# Tuning a nanobody against a Streptomyces repeat protein

The target is a DUF4097 family beta strand repeat-containing protein from Streptomyces, possibly a single domain of it.

Target sequence: MNVEVLVPRTVAVDLRTSGGDVTETFTVTPDRAEGRTSGGDVKIHVPRDSYAVEASTSGGTRKVKVPTDDRSPHRITAHTQGGDVTVAS

Starting nanobody, numbered sequentially along the chain: QVQLQESGGGLVQAGGSLRLSCAASGSISSFHLMDWDRQAPGKQRELVATIYHSGSTYYADSVKGRFTISRDNAKNTVYLQMNSLKPEDTAVYYCNAKKADDDGKYTDYWGQGTQVTVSS

This is the structural model for those sequences.
Amino acid sequence: MNVEVLVPRTVAVDLRTSGGDVTETFTVTPDRAEGRTSGGDVKIHVPRDSYAVEASTSGGTRKVKVPTDDRSPHRITAHTQGGDVTVAS
Amino acid sequence: QVQLQESGGGLVQAGGSLRLSCAASGSISSFHLMDWDRQAPGKQRELVATIYHSGSTYYADSVKGRFTISRDNAKNTVYLQMNSLKPEDTAVYYCNAKKADDDGKYTDYWGQGTQVTVSS
């Protein structure tokens, strides 16, 4: 089961599945975006800004294509075990 | 090609205030973030304040509550309001802007710096 969210304005979003994909798409820079699954992909799309990113996968590819700054108040967390993790704008 | 020019530095007594300006030759809304850094004689350059594209800010602990970074996108200018100045704030202050490409890699643009001297 896949979960997808289009988020026009939010302070924080946390989406989790066990076997499906997580897709989060933001139209306004979030304070916190969190996506987790075990078997699927995590895809997080964010507006143009700089982010503090924590992204990992055990079995797939990690692709972080947003500029990062560990001091940024805009935090992205993306984790899976079996799938890919993509963070892009 | 973006050029940054700082202004507003000078000599001020402890407890006083100054406002620094950083004028950009192009649109500042195109940058991912802009910083004020400073460098005192014999010390390494240190970050003072950041303003992100969203308008969110970050401050070094040594200046929190005393300094405020802000911007005016219409004037392509970033400001640093410095209040309650201390002799320890004496330094050359530099404006920096960062723009990232599609892969998230930064290019930096630096100003030439403006001297701030705080006398006791």

All structures here are computed, and each reported effect rests on how a prediction model scored the interface, with nothing measured.

## Design 1: S29D/H32T/S56G

S29D/H32T/S56G scored far below the starting nanobody, and the model could not place it reliably on the target. In the nanobody's CDR1 loop, S29 had made a backbone hydrogen bond to target R48, while H32 lay against R48, D49 and P67. In CDR2, S56 had touched target P73 and hydrogen-bonded to H74. Threonine covers less surface than histidine and glycine has no side chain, but the three changes cannot be judged separately.

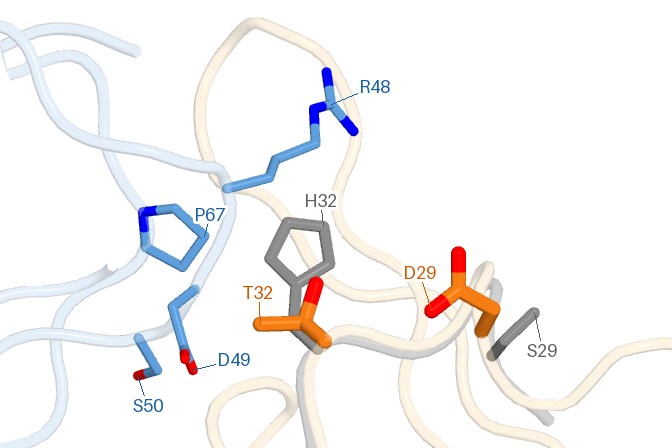
H32T and S29D near target R48, D49, S50 and P67, with old side chains in gray, new ones in orange and target residues in blue. The close-ups each come from a single predicted structure, whose polar contacts are dashed; some don't hold up in repeat predictions, and the text doesn't count them.

## Design 2: S56T

S56T alone gave a much poorer predicted binder than the start, still the running best. No dependable pose emerged. Threonine keeps the hydroxyl that serine offered to target H74, but adds a methyl group close to the backbone. That branch may not fit in the space beside target P73 and H74.

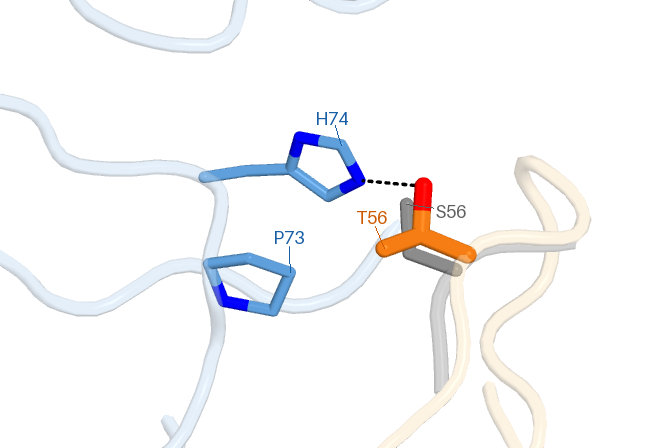
S56T beside target P73 and H74.

## Design 3: Y52D/Y58L/G104L

The predicted effect of Y52D/Y58L/G104L was strongly negative, and the binding mode became uncertain. Y52 in CDR2 had rested against target S50, D69, S72 and P73, and hydrogen-bonded to D69. Aspartate would remove that broad ring and bring a negative charge toward another. The nanobody also lost the Y58 ring that lay on target R71, and gained bulk at G104, a CDR3 residue that had only grazed K65, V66 and P67. Any of these could have contributed.

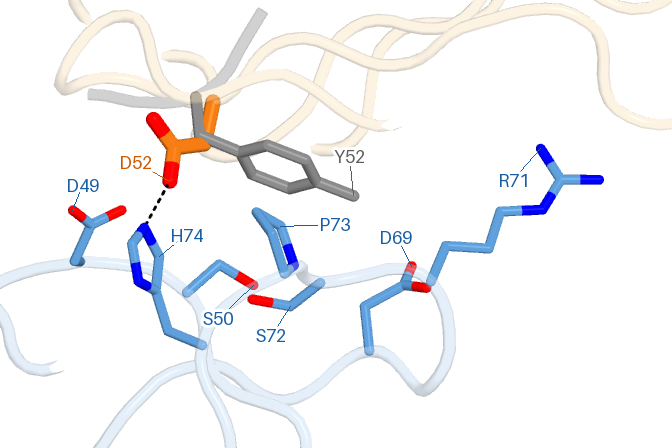
Y52D among target S50, D69, S72 and P73.

## Design 4: F31W/Y58K

F31W/Y58K scored below the running best, with no trustworthy placement. F31 in CDR1 had only brushed target R48, and tryptophan would need more room there. At nanobody position 58, lysine replaced an aromatic ring that lay against target R71. Arginine pairs well with aromatic faces and repels other positive charges, so this is a plausible cause, though it was not tested alone.

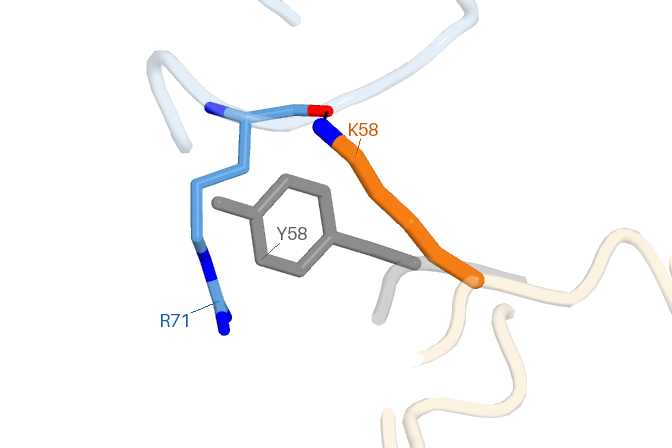
Y58K next to target R71.

## Design 5: S54K

With S54K, the predicted effect was large and negative, and the model found no convincing complex. S54 in CDR2 had touched target T29 and hydrogen-bonded to D49 and H74, with a further bond from its backbone to D49. Lysine might seem a good partner for that aspartate, but its charge sits at the end of a long chain. The site probably suits a short polar group held close to the loop.

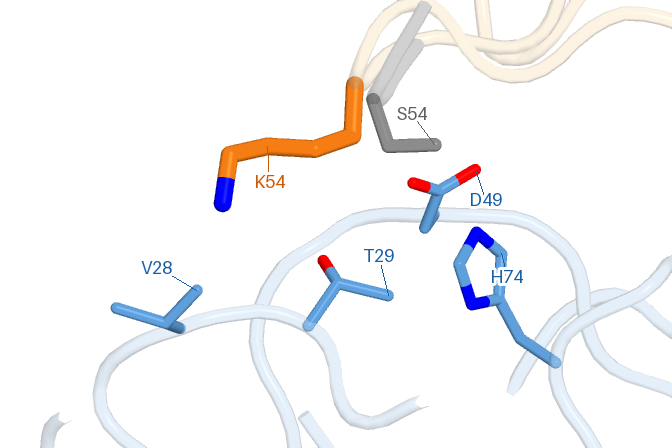
S54K with target V28, T29, D49 and H74.

## Design 6: S54K/G104S

S54K/G104S also landed far below the running best and had no reliable pose. The nanobody again gave up the serine that linked target D49 and H74. Adding a hydroxyl at position 104 of CDR3, on the fringe of target K65 to P67, brought no rescue. Since S54K had caused a large drop by itself, this says little about G104S.

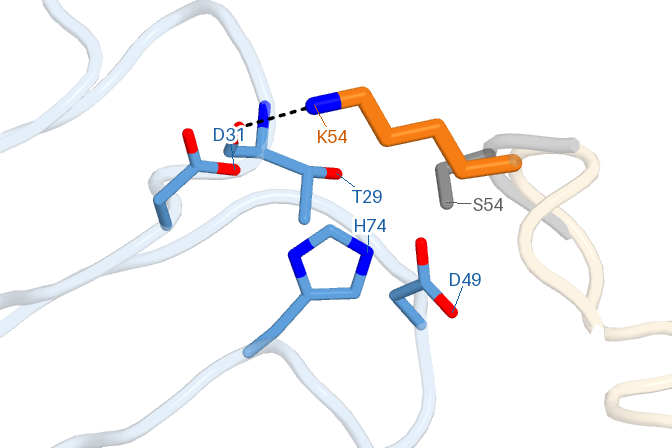
S54K near target T29, D31, D49 and H74.

## Design 7: L33I/Y52N

L33I/Y52N made a far poorer predicted binder, whose position on the target was unresolved. L33 in CDR1 had made only slight contact with target S50 and D69, and isoleucine is no more able to hydrogen-bond to them. Asparagine at nanobody position 52 can form such bonds, but lacks tyrosine's reach and flat surface. Losing the ring is the likelier explanation, although the changes came together.

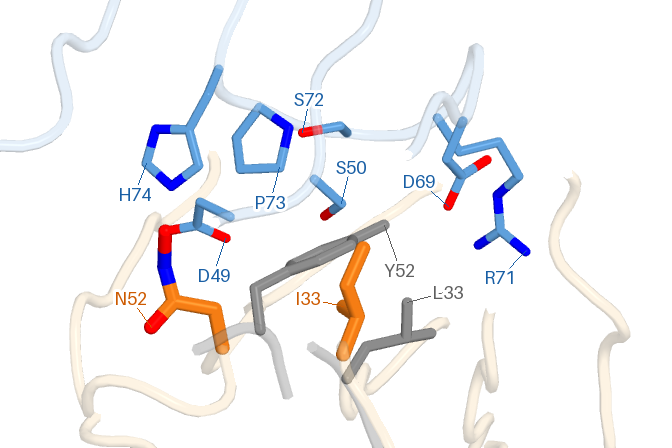
Y52N and L33I near target S50, D69, S72 and P73.

## Design 8: Y106A

Y106A dropped the nanobody far below the running best, leaving no credible pose. Y106 in CDR3 had leaned on target P67 and hydrogen-bonded to S50 and the backbone of T68. Alanine has neither the length nor the polar group to do this. In the starting design, at least, this part of the interface apparently could not spare those contacts with nothing in their place.

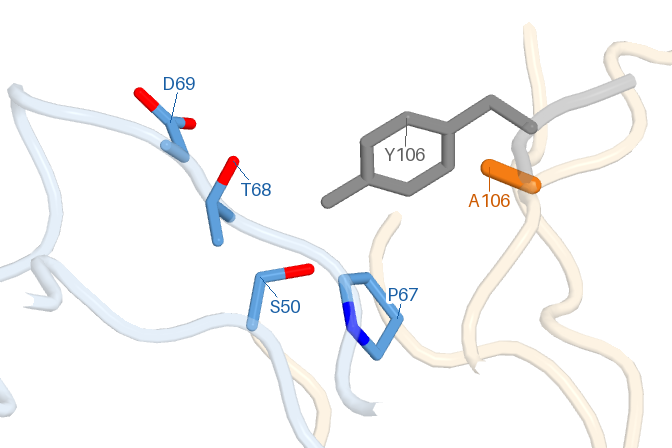
Y106A facing target S50, P67, T68 and D69.

## Design 9: F31Y/S56N/Y106W

For F31Y/S56N/Y106W, the predicted effect was again sharply negative, and the docking was uncertain. Each side chain grew. Nanobody position 31 gained a hydroxyl near target R48, position 56 took an amide beside P73 and H74, and position 106 traded the tyrosine that bonded to S50 and T68 for a wider ring. Crowding at 56 would agree with the S56T result, but no single cause was isolated.

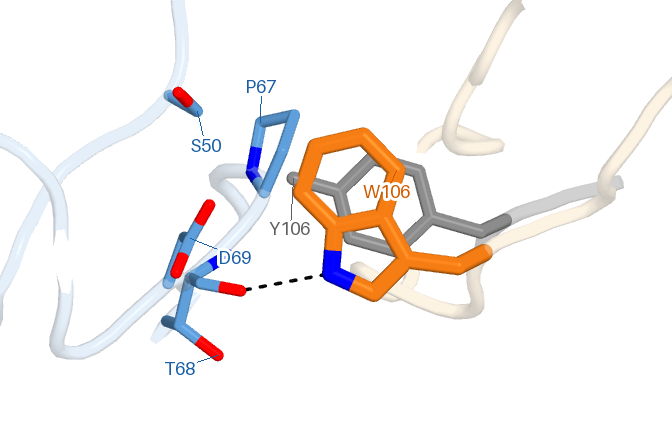
Y106W by target S50, P67, T68 and D69.

## Design 10: S29A

S29A scored about level with the running best, so it was not kept. Alanine made the same hydrogen bond to target R48 that serine had. That bond comes from the nanobody's backbone, which probably explains why the side-chain hydroxyl could go without a cost.

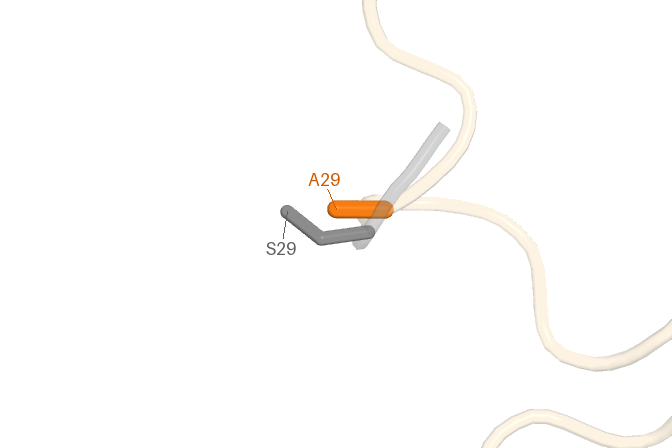
S29A, with no target residue near enough to be drawn.

## Design 11: Y52N/H53W

Y52N/H53W was a much poorer predicted binder and could not be placed with confidence. H53 in CDR2 had hydrogen-bonded to both the side chain and backbone of target R48. It also lay against D49 and bonded to it through its own backbone. Tryptophan is bulkier and lacks histidine's acceptor nitrogen, so it may suit this site badly. With the Y52 ring removed as well, its share of the loss is unknown.

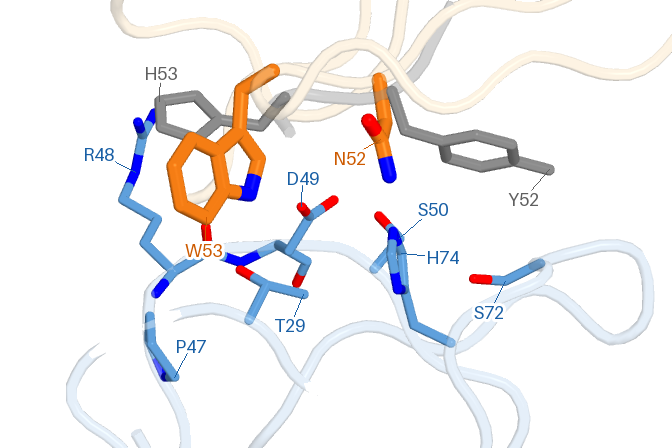
Y52N and H53W laid onto the earlier design's pose, near target R48, D49, S50, S72 and H74.

## Design 12: Y52Q

On its own, Y52Q had a large negative predicted effect, with no well-defined complex. This isolated a position previously changed only in combinations. Glutamine could in principle still hydrogen-bond to target D69, but its flexible chain cannot copy a rigid ring spread across S50, D69, S72 and P73. Polarity alone seems insufficient at nanobody position 52.

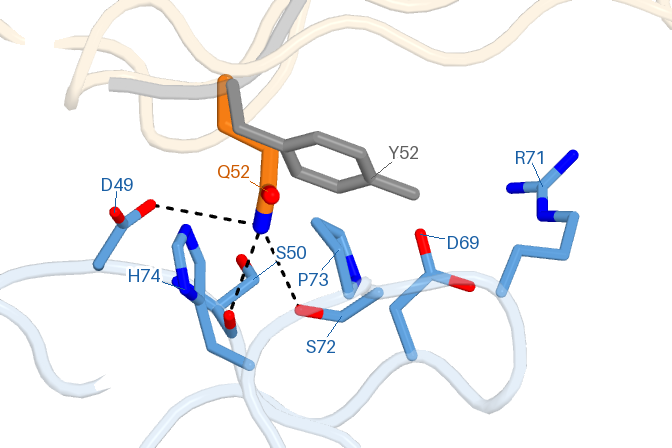
Y52Q amid target S50, D69, S72 and P73.

## Design 13: D103E

D103E scored above the start and became the running best. In CDR3, aspartate had formed a salt bridge with target K65, and glutamate formed one too. The contacts therefore do not explain the gain by themselves. Glutamate's extra methylene may let the charges meet with less strain on the loop.

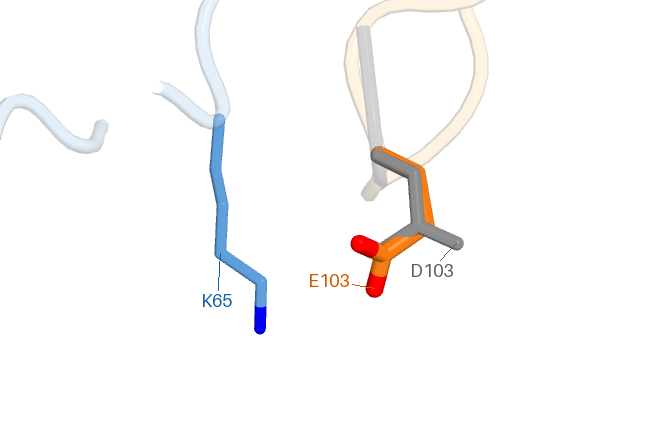
D103E opposite target K65.

## Design 14: S29Y/A100F/D102Q

Added to the D103E design, S29Y/A100F/D102Q scored far below it, and the pose became unreliable. A100 in CDR3 had sat against target P67, where a phenylalanine ring may be too large. Nanobody position 29 had bonded to target R48 through its backbone, and D102 had only skimmed K65. Crowding at 100 is a reasonable guess, but the other two changes cannot be cleared.

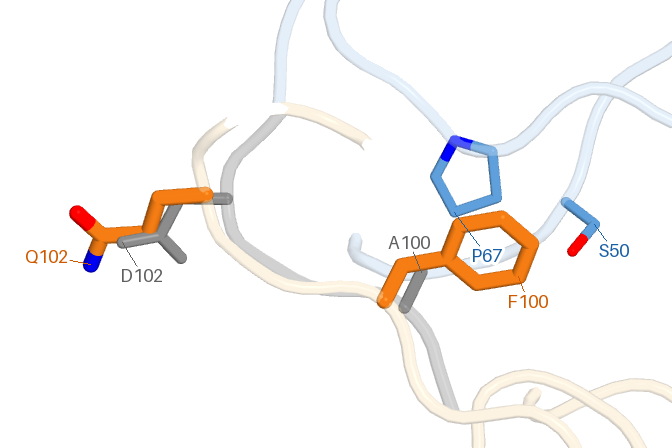
A100F and D102Q, shown with target S50 and P67.

## Design 15: F31G/Y52I

F31G/Y52I gave a far poorer predicted binder than the running best, without a dependable placement. Isoleucine at nanobody position 52 is hydrophobic, but it is not flat and cannot hydrogen-bond to target D69. Glycine at 31 removed a ring that had little contact with target R48 but might have supported CDR1. The result fits a need for Y52 without separating the two effects.

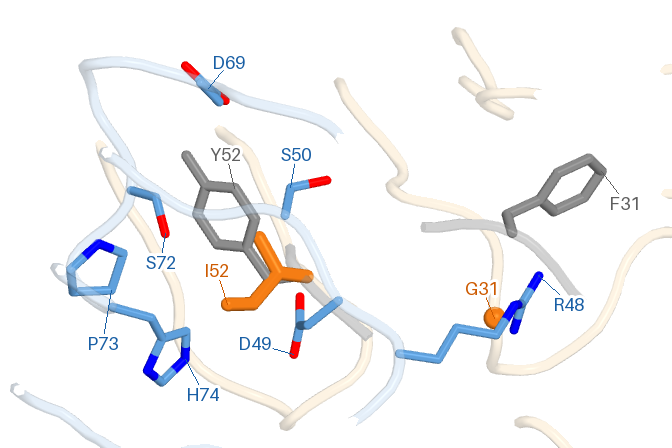
Y52I and F31G placed on the earlier design's pose, near target R48, S50, D69, S72 and P73.

## Design 16: S29E

The predicted effect of S29E was roughly neutral, and the D103E design remained the running best. Like serine and alanine, glutamate at nanobody position 29 kept the backbone hydrogen bond to target R48. Its negative charge formed no salt bridge with that arginine, a reminder that opposite charges on neighboring residues do not always meet.

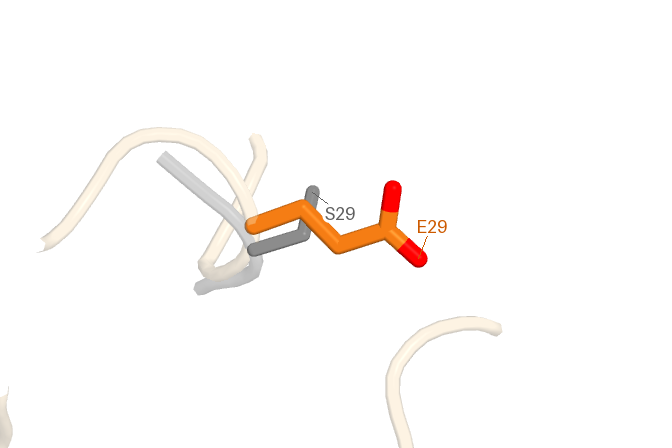
S29E, where no target residue lies close enough to appear.

## Design 17: S29D/S30L/L33Q

S29D/S30L/L33Q produced a better predicted binder, and all three CDR1 changes joined D103E in the new running best. Where L33 had hardly reached target S50 and D69, Q33 hydrogen-bonded to both. D29 kept the backbone bond to target R48, while L30 lost the one S30 had made.

Elsewhere in the nanobody, S54 took over from S56 in packing against target H74, and Y106 lost its bond to the backbone of T68. Giving two polar target residues an amide partner is an appealing explanation for the gain, but L33Q was not tried alone.

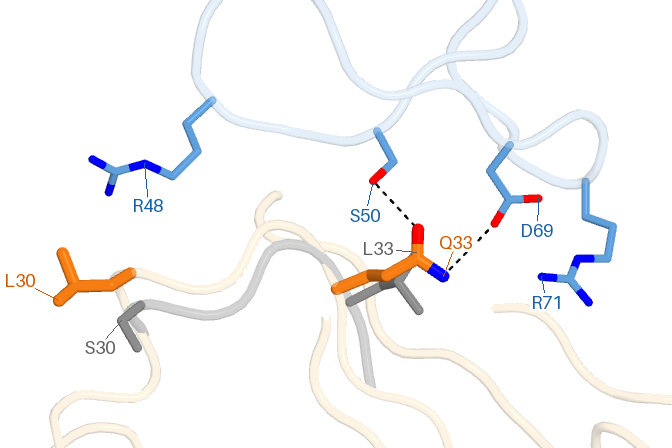
L33Q and S30L with target R48, S50, D69 and R71.

## Design 18: A100I

A100I scored below the new running best and was dropped. Isoleucine lay against target P67 just as alanine had, but other contacts shifted. Nanobody Y106 lost its hydrogen bond to target S50 and regained the one to the T68 backbone, while S56 settled against P73. The branched side chain may have nudged CDR3 out of position. Together with the design containing A100F, this suggests little spare room at position 100.

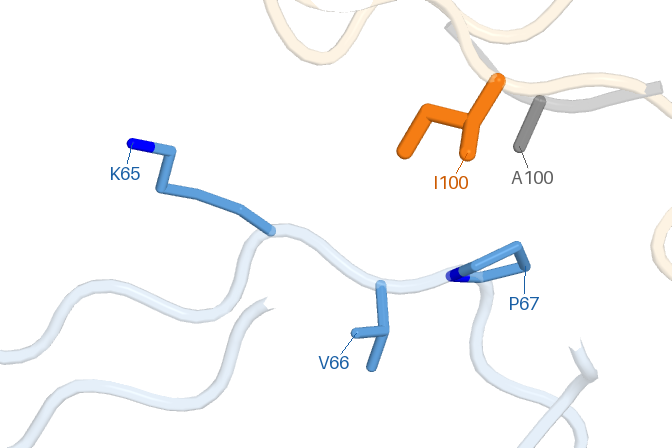
A100I alongside target K65, V66 and P67.

## Design 19: D102T/Y106Q

The predicted effect of D102T/Y106Q was large and positive, and both CDR3 changes were kept. Neither new residue did much directly. T102 only grazed target K65, as aspartate had. Q106 just reached target P67, giving up tyrosine's packing there and its hydrogen bond to S50.

Elsewhere, nanobody E103 recovered its salt bridge with target K65, which had lapsed in the running best, and S56 packed against P73. H32 lost its contact with target R48, and S54 lost its side-chain bond to D49.

These contacts do not readily explain so large a gain, and neither change can take the credit alone. Removing the charge at 102 may have helped E103 pair with the lysine. Q33, absent when Y106A was tried, also bonded to target S50 and may have made the tyrosine dispensable.

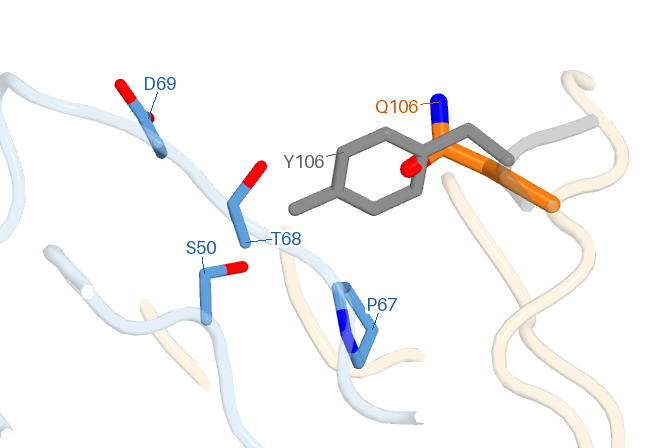
Y106Q near target S50, P67, T68 and D69.

## The overall best design

Design 19 was the overall best. It carried S29D/S30L/L33Q/D102T/D103E/Y106Q, was a far better predicted binder than the start, and had a confidently modelled interface.

Final nanobody sequence: QVQLQESGGGLVQAGGSLRLSCAASGSIDLFHQMDWDRQAPGKQRELVATIYHSGSTYYADSVKGRFTISRDNAKNTVYLQMNSLKPEDTAVYYCNAKKADTEGKQTDYWGQGTQVTVSS

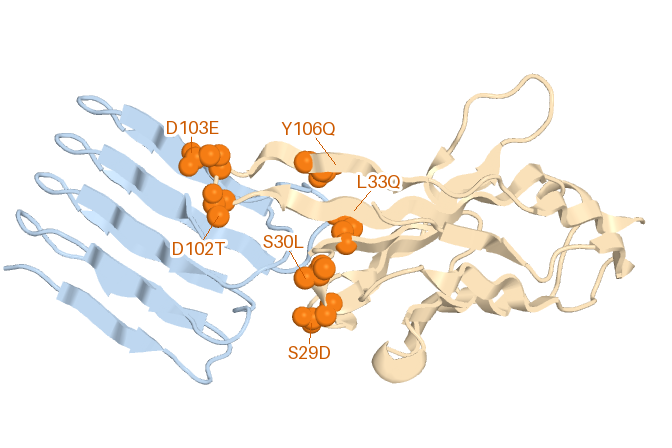
The whole final complex, with the target in pale blue, the nanobody in pale orange and side chains that differ from the start as orange spheres.

## What the predictions favor on this target

The predictions favor a nanobody that grips the target's loops around R48 to S50 and K65 to P73, along with strand residue H74. CDR2 carries much of this interface. It needs tyrosine at 52 to span target S50, D69, S72 and P73, and small serines at 54 and 56 to hydrogen-bond to H74. Nanobody H53 on target R48 and D49, H32 on D49 and P67, and Y58 on R71 also look worth keeping, though none was changed alone. Framework residue L47 touches R71 too, but was never varied.

Around that core, the modelled interface favors glutamate at nanobody position 103 for target K65 and a small alanine at 100 against P67. Glutamine at 33, bonding to target S50 and D69, and the T102/Q106 pair are supported as parts of combinations. Position 29 tolerated several side chains, and its aspartate formed a salt bridge with target R48 in the final model.

The changes to avoid are replacing Y52, enlarging positions 54, 56 or 100, and cutting 106 back to alanine, at least when nothing else takes over its contacts.